The target is a bacterial DUF6434 domain-containing protein.

Target sequence: MEKFDWHKNPIDDYTIITDSYKTTQNVRRYFKSKFGESFKFDRTFMDWMKNATGLTMADAAQEWIRRQASK

Starting nanobody, numbered sequentially along the chain: QVQLVETGGGLVQAGGSLRLSCVASGGISSIRSVGWFRQAPGKERDFVAGIRWSGGNAYYQDSVKGRFTISRDNAKNTVYLQMNSLKPEDTAVYYCKAAARGSGRKSDYGTVWGRGTLVTVSS

Co-folded model of the target and the binder:
């Protein structure tokens, strides 16, 4: 019905990543709340997010952790 | 822990309808969102529709908007996917996925997938 507004709507662990997903400041605030103010997207994680439609933001946070552990 | 079982798949002619059910059991009070995904042979698994438990906000992939409806029945602990105006390209195994709040002293996030149910749409 209504599209999720990635700029304005509240983002929490259970927010579903939609096909209208954009890496906004609202999205960055979610990840900073999880991982601290030093959190930064890299290109590969940004690309992964664009292909993560249907997963939740907590799924994305876990994927980011997995990527950090593999470095 | 939460368990999910999909039912309602089958063979249907193009233009027809099916209703899929995702029946949840176990830690049902922890469920916060549910999504339907599908995987056609030789393709990656794609999002179909999702619903927030709180507020009931529903989201759809563009290709299914107006044809598919996601809903829930809390009394039966079931999430439905009503699929109308079915097309051969809707042929896939359909999976439900629940996102759940972690228990008690843990703040862990939980994800559960169902086993899938096959939908075949013939032309």
């Amino acid at each position: 019905m209504e599209k999720f507004d990635w700029h304005k709507n509240p983002i929490d662990d259970y927010t579903i990543i939609t096909d209208s997903y954009k890496t906004t400041q609202n999205v960055r605030r979610y990840f900073k709340s999880k991982f601290g103010e030093s959190f930064k997207f890299d290109r590969t994680f940004m690309d992964w997010m664009k292909n993560a439609t249907g997963l939740t933001m907590a799924d994305a946070a876990q994927e980011w952790i997995r990527r950090q552990a593999s470095k | 822990q939460v368990q999910l079982v999909e039912t309602g798949g089958g063979l249907v002619q193009a233009g027809g309808s099916l209703r899929l059910s995702c029946v949840a059991s176990g830690g049902i009070s922890s469920i916060r969102s549910v999504g339907w995904f599908r995987q056609a042979p030789g393709k990656e698994r794609d999002f179909v529709a999702g619903i927030r438990w709180s507020g009931g906000n529903a989201y759809y992939q563009d290709s299914v908007k107006g044809r598919f409806t996601i809903s829930r029945d809390n009394a039966k602990n079931t999430v439905y996917l009503q699929m109308n105006s079915l097309k051969p390209e809707d042929t896939a195994v359909y999976y439900c996925k629940a996102a759940a709040r972690g228990s008690g002293r843990k703040s862990d996030y939980g994800t559960v997938w169902g086993r899938g149910t096959l939908v075949t749409v013939s032309s």

All structures and binding outcomes here are computed predictions, not measurements.

## Variant 1: R32V

R32, in the binder's CDR1, rests against target Y14, and R32V swaps it for a short, branched side chain. Computationally, this variant binds far less favorably than the starting design, which remains the baseline. No reliable pose emerges. Valine probably lacks the reach to lie along the tyrosine ring as arginine can.

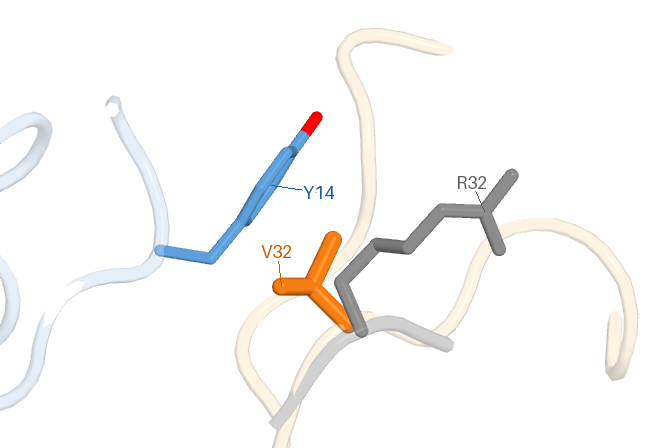
R32V laid onto the earlier design's pose near target Y14, with the old side chain gray, the new one orange and the target blue. Here and below, any dashes link polar atoms that lie close in one sampled model; the description keeps to bonds found in a majority of the models.

## Variant 2: K97R

In CDR3, K97 lies against target L55 and forms a salt bridge with target D59. All told, the K97R variant is predicted to bind much more strongly, and it becomes the baseline.

R97 keeps the salt bridge but gives up L55. Binder F37 also loses L55, and binder T111 loses its hydrogen bond to D59. A gain despite these losses suggests that arginine's broad guanidinium group meets the carboxylate with better geometry than lysine's amine.

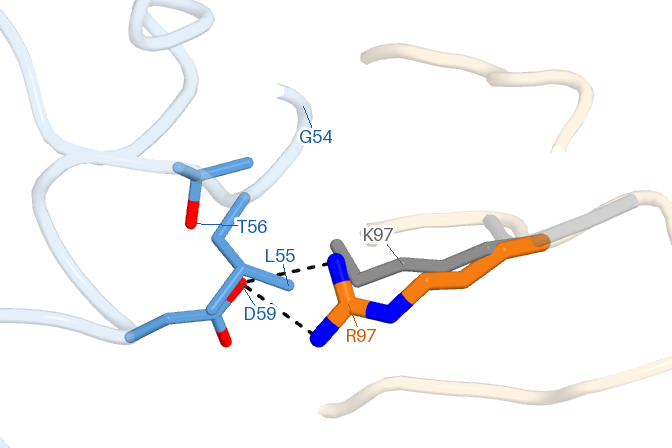
K97R with target G54, L55, T56 and D59.

## Variant 3: R105L

R105L removes a charge from a CDR3 position that has no lasting contact with the target. Built from the baseline, the variant is modelled as neither a stronger nor a weaker binder, and it is not kept. Leucine finds no steady partner either, so this position seems to contribute little.

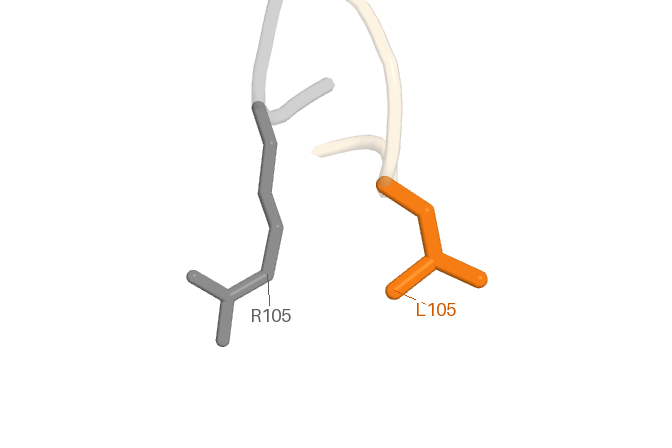
R105L, with the old binder laid onto the new pose and no target residue close enough to draw.

## Variant 4: R32A

R32A cuts the CDR1 arginine that meets target Y14 down to a methyl group. Following this mutation, the binder is expected to bind far more weakly, and the baseline stands. The complex cannot be placed with confidence. Since valine and alanine both fail, Y14 probably needs arginine's length, its charge or both.

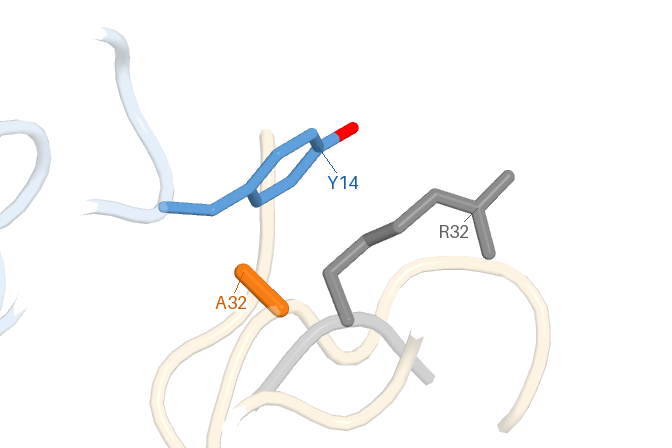
R32A beside target Y14.

## Variant 5: R97T

R97T puts a short, neutral residue where CDR3 forms its salt bridge with target D59. In the prediction, it binds very unfavorably compared with the baseline, so R97 stays. There is no dependable pose to inspect. Lysine and arginine both reach D59 with a positive charge, and threonine's inability to do so is the likely cause.

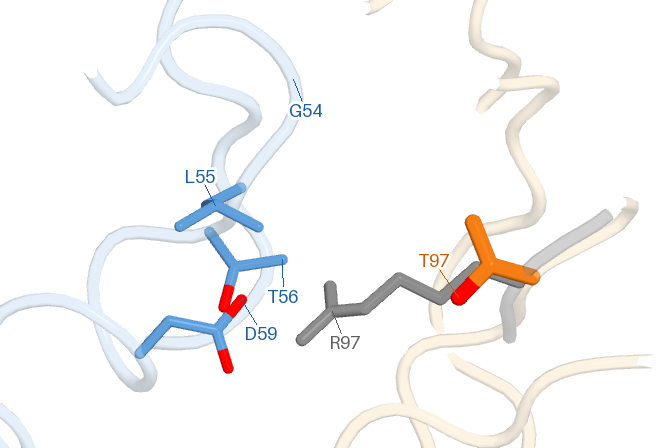
R97T laid onto the earlier design's pose, with target G54, L55, T56 and D59.

## Variant 6: R101Y

R101 in CDR3 only grazes target Y14, and R101Y gives it an aromatic ring. Overall, the variant is computed to bind much more weakly and is dropped. Its placement on the target is uncertain. So faint an original contact does not explain the loss, though arginine might support the loop's shape or attract the target's acidic residues from a distance.

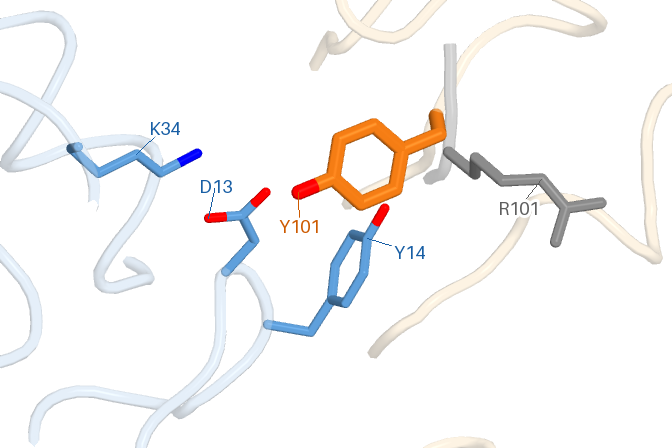
R101Y laid onto the earlier design's pose, with target D13, Y14 and K34.

## Variant 7: A100N/R101F

A100N/R101F alters two CDR3 neighbors, each in marginal contact with target Y14. Made from the baseline, this variant is predicted to be by far the weaker binder, and neither mutation is kept. No convincing pose appears. The result fits the idea that an aromatic ring substitutes poorly for R101, but the effect of A100N cannot be separated out.

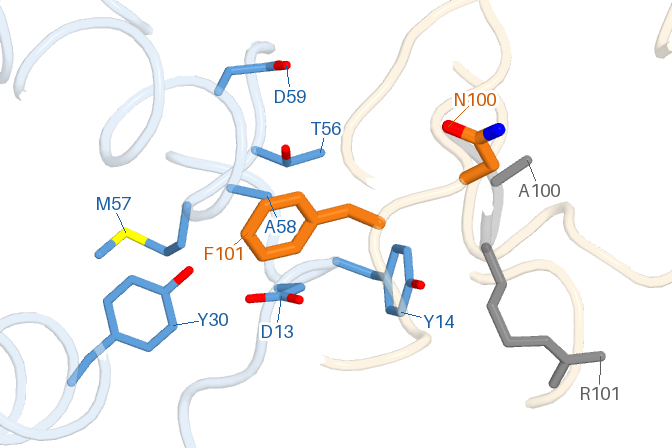
A100N/R101F laid onto the earlier design's pose, with target residues including D13, Y14, T56 and D59.

## Variant 8: S33D

S33 in CDR1 sits against target I16, and S33D places a carboxylate there. After this mutation, modelled binding is far weaker, so the baseline keeps serine. The variant has no trustworthy pose. A charge beside isoleucine would probably have to shed water without gaining a partner in return.

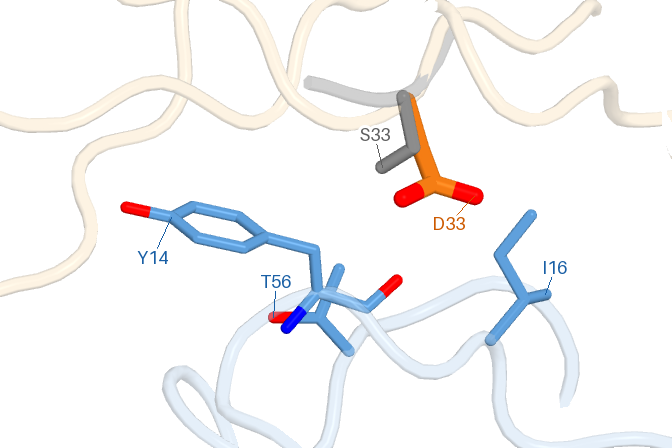
S33D laid onto the earlier design's pose, with target Y14, I16 and T56.

## Variant 9: Y109D

Y109 in CDR3 nestles against target Y14, A58, D59 and Q62, and hydrogen-bonds to T56 and D59. Computationally, the binder carrying Y109D binds far less favorably than the baseline and is set aside. Its binding mode is unresolved. Aspartate removes both the ring and its hydroxyl, and may also repel target D59; any of these could contribute.

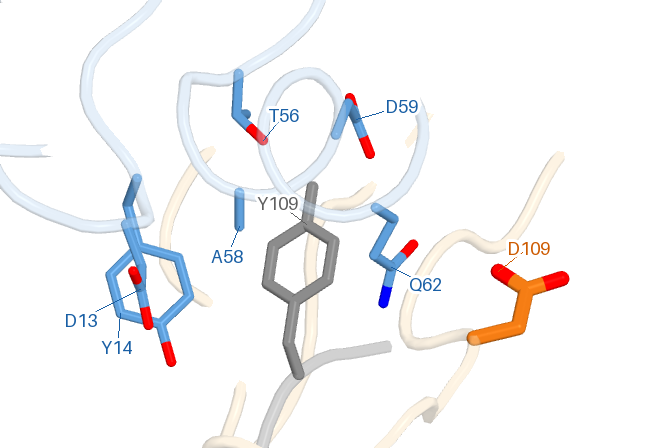
Y109D laid onto the earlier design's pose, with target D13, Y14, T56, A58, D59 and Q62.

## Variant 10: I51F

I51F enlarges a CDR2 residue that just brushes target I16. All told, the variant is predicted to bind about as well as the baseline, which is unchanged. F51 still only brushes I16, so the extra bulk apparently adds little to the interface. Binder R52 gains a hydrogen bond to target T15, a reminder that a new contact need not improve the outcome.

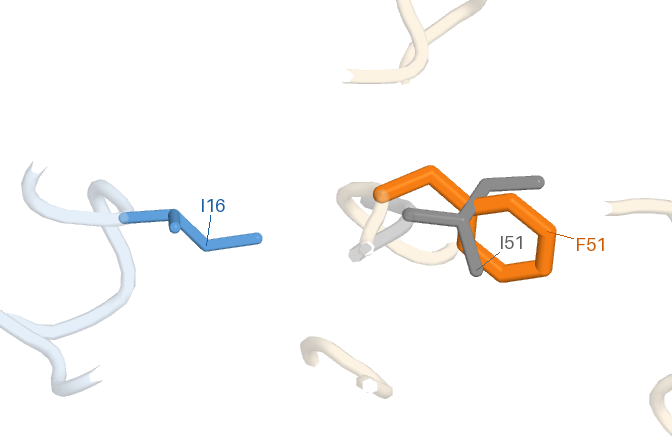
I51F near target I16.

## Variant 11: T111V

T111 in CDR3 has only a glancing contact with target D59, having lost its hydrogen bond with K97R. T111V replaces its hydroxyl with a methyl group. Built from the baseline, this variant is the stronger binder in the prediction and becomes the new baseline.

V111 is just as marginal a partner for D59, so the contacts do not explain the gain. Valine may help the binder's own packing once the hydroxyl no longer bonds to the target.

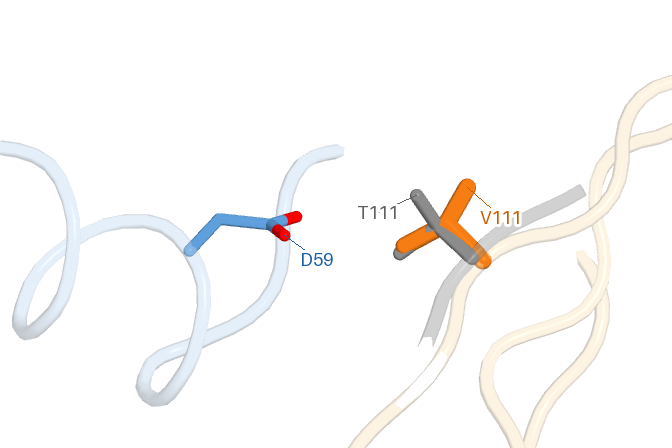
T111V near target D59.

## Variant 12: S33V/S54D

S33V/S54D changes two serines. In the current baseline, S33 in CDR1 touches target I16 and hydrogen-bonds to the backbone of target Y14, while S54 in CDR2 has no steady partner. Following these mutations, the binder is expected to bind more strongly, and both enter the baseline.

V33 gives up the side-chain hydrogen bond but fits against target Y14, I16 and T56. Binder R52 gains a hydrogen bond to the Y14 backbone, while the backbone of binder D108 loses one to Y14. D54 lands near target D12, an apparently unfavorable pairing of like charges. Better nonpolar packing at position 33 is a plausible reason, and agrees with the failure of S33D, but neither mutation is tested alone.

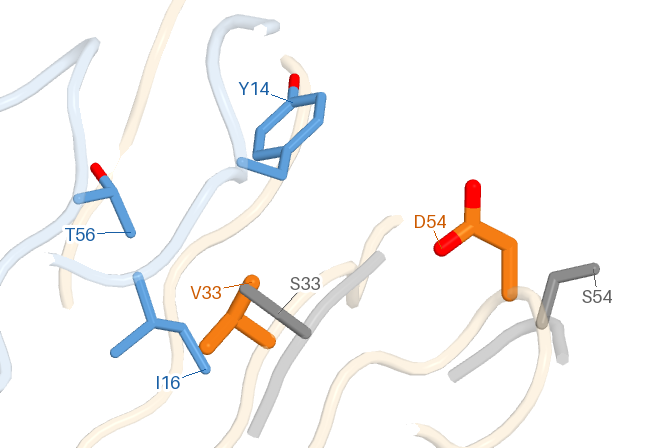
S33V/S54D with target Y14, I16 and T56.

## Variant 13: R52N/Y109I

R52N/Y109I alters CDR2 and CDR3 together. R52 forms a salt bridge with target D12, leans on target Y14 and hydrogen-bonds to its backbone. Y109 contacts target Y14, A58 and D59, with hydrogen bonds to T56 and D59. In computation, the variant binds much less favorably than the baseline and is discarded.

N52 merely skims target Y14 and I16. I109 still meets A58 and D59 but loses Y14 and the hydrogen bonds. Binder S107 gains a hydrogen bond to target D13, and binder D54 is no longer close to D12, yet these changes do not compensate. The lost polar bonds and looser hold on Y14 probably explain the drop, with each mutation's share unknown.

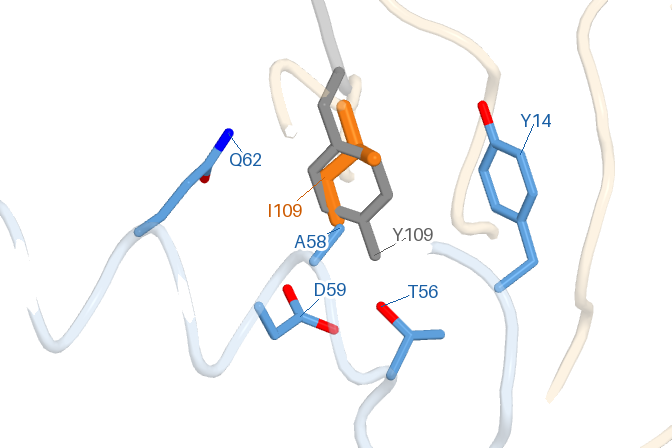
Y109I with target Y14, T56, A58, D59 and Q62.

## Variant 14: V33A/Y109R

V33A/Y109R shrinks the valine lying against target Y14, I16 and T56, and replaces the tyrosine bonded to target T56 and D59. Taken as a whole, the variant is predicted to bind far more weakly, and the baseline holds.

A33 retains only I16. Although arginine could in principle pair with D59, R109 loses the tyrosine's contacts and ends up near target K34, another positive charge. Reduced packing at both positions and this repulsion may all play a part.

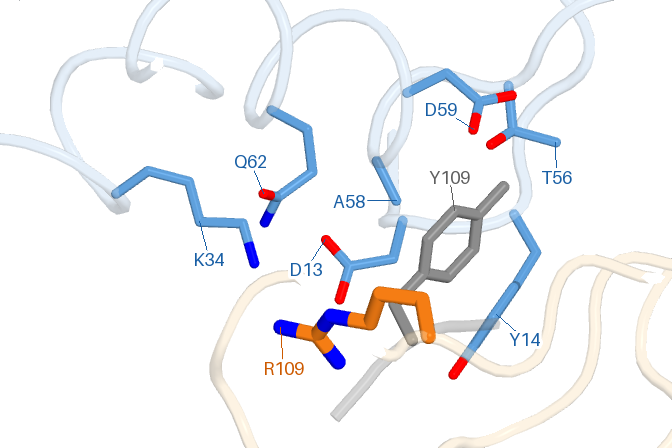
Y109R with target D13, Y14, K34, T56, A58, D59 and Q62.

## Variant 15: Y59P

Y59 in the binder's CDR2 lies against target I16 and T18. The Y59P variant, made from the baseline, is modelled as neither stronger nor weaker and is not carried forward. Proline touches the same residues, which suggests that a modest nonpolar surface is enough here.

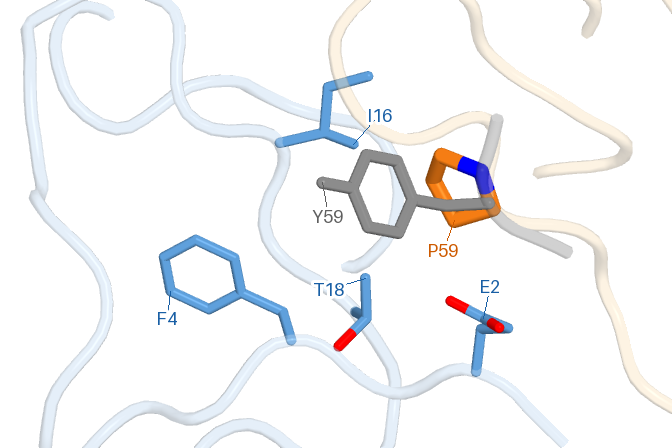
Y59P with target E2, F4, I16 and T18.

## Variant 16: I51F

I51F now enters a baseline containing V33, D54 and V111, where I51 still scarcely reaches target I16. With this mutation, the binder is expected to bind about as strongly as before, so I51 stays. F51 remains at the fringe of I16. Binder D54 is no longer close to target D12, with no evident benefit, hinting that this charge pairing costs little.

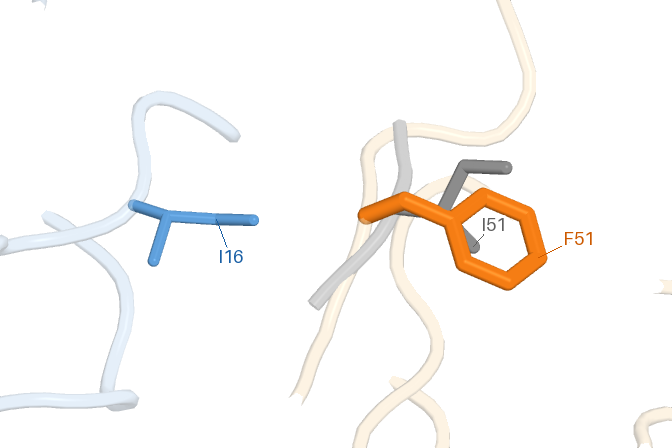
I51F beside target I16.

## What the target wants

The best design overall carries S33V/S54D/K97R/T111V. It has a confidently modelled interface and is predicted to bind far better than the starting nanobody.

Final sequence: QVQLVETGGGLVQAGGSLRLSCVASGGISSIRVVGWFRQAPGKERDFVAGIRWDGGNAYYQDSVKGRFTISRDNAKNTVYLQMNSLKPEDTAVYYCRAAARGSGRKSDYGVVWGRGTLVTVSS

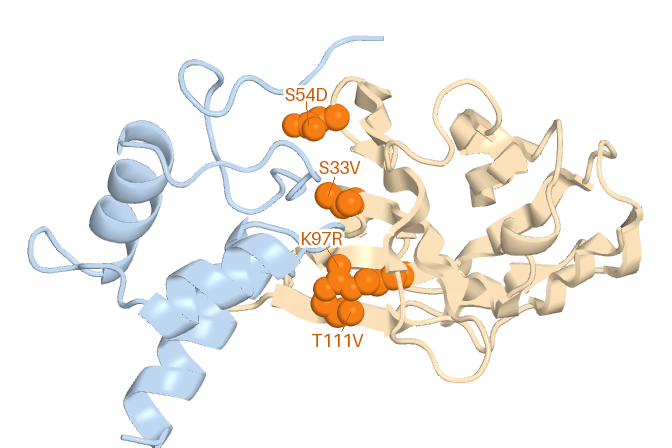
The final complex, with the target pale blue, the binder pale orange and the side chains that differ from the start as orange spheres.

The predictions favor a binder that surrounds target Y14 and offers arginines to target D12 and D59. Binder R32, V33, R52 and Y109 all meet Y14. At position 97, arginine suits D59 much better than lysine or threonine, and at 109, tyrosine supplies both packing and hydrogen bonds to target T56 and D59. Valine at 33, against target I16, and arginine at 52, paired with D12, also appear favored, although that evidence comes from double mutations. Valine is preferred to threonine at 111. Framework F37 and F47 cover target T53 to L55, but their importance is untested.

The predictions argue against short side chains at binder positions 32 and 97, aspartate at 33 or 109, and an aromatic replacement for R101, however slight its contact looks. Positions 51, 59 and 105 tolerate the mutations tried but gain nothing from them.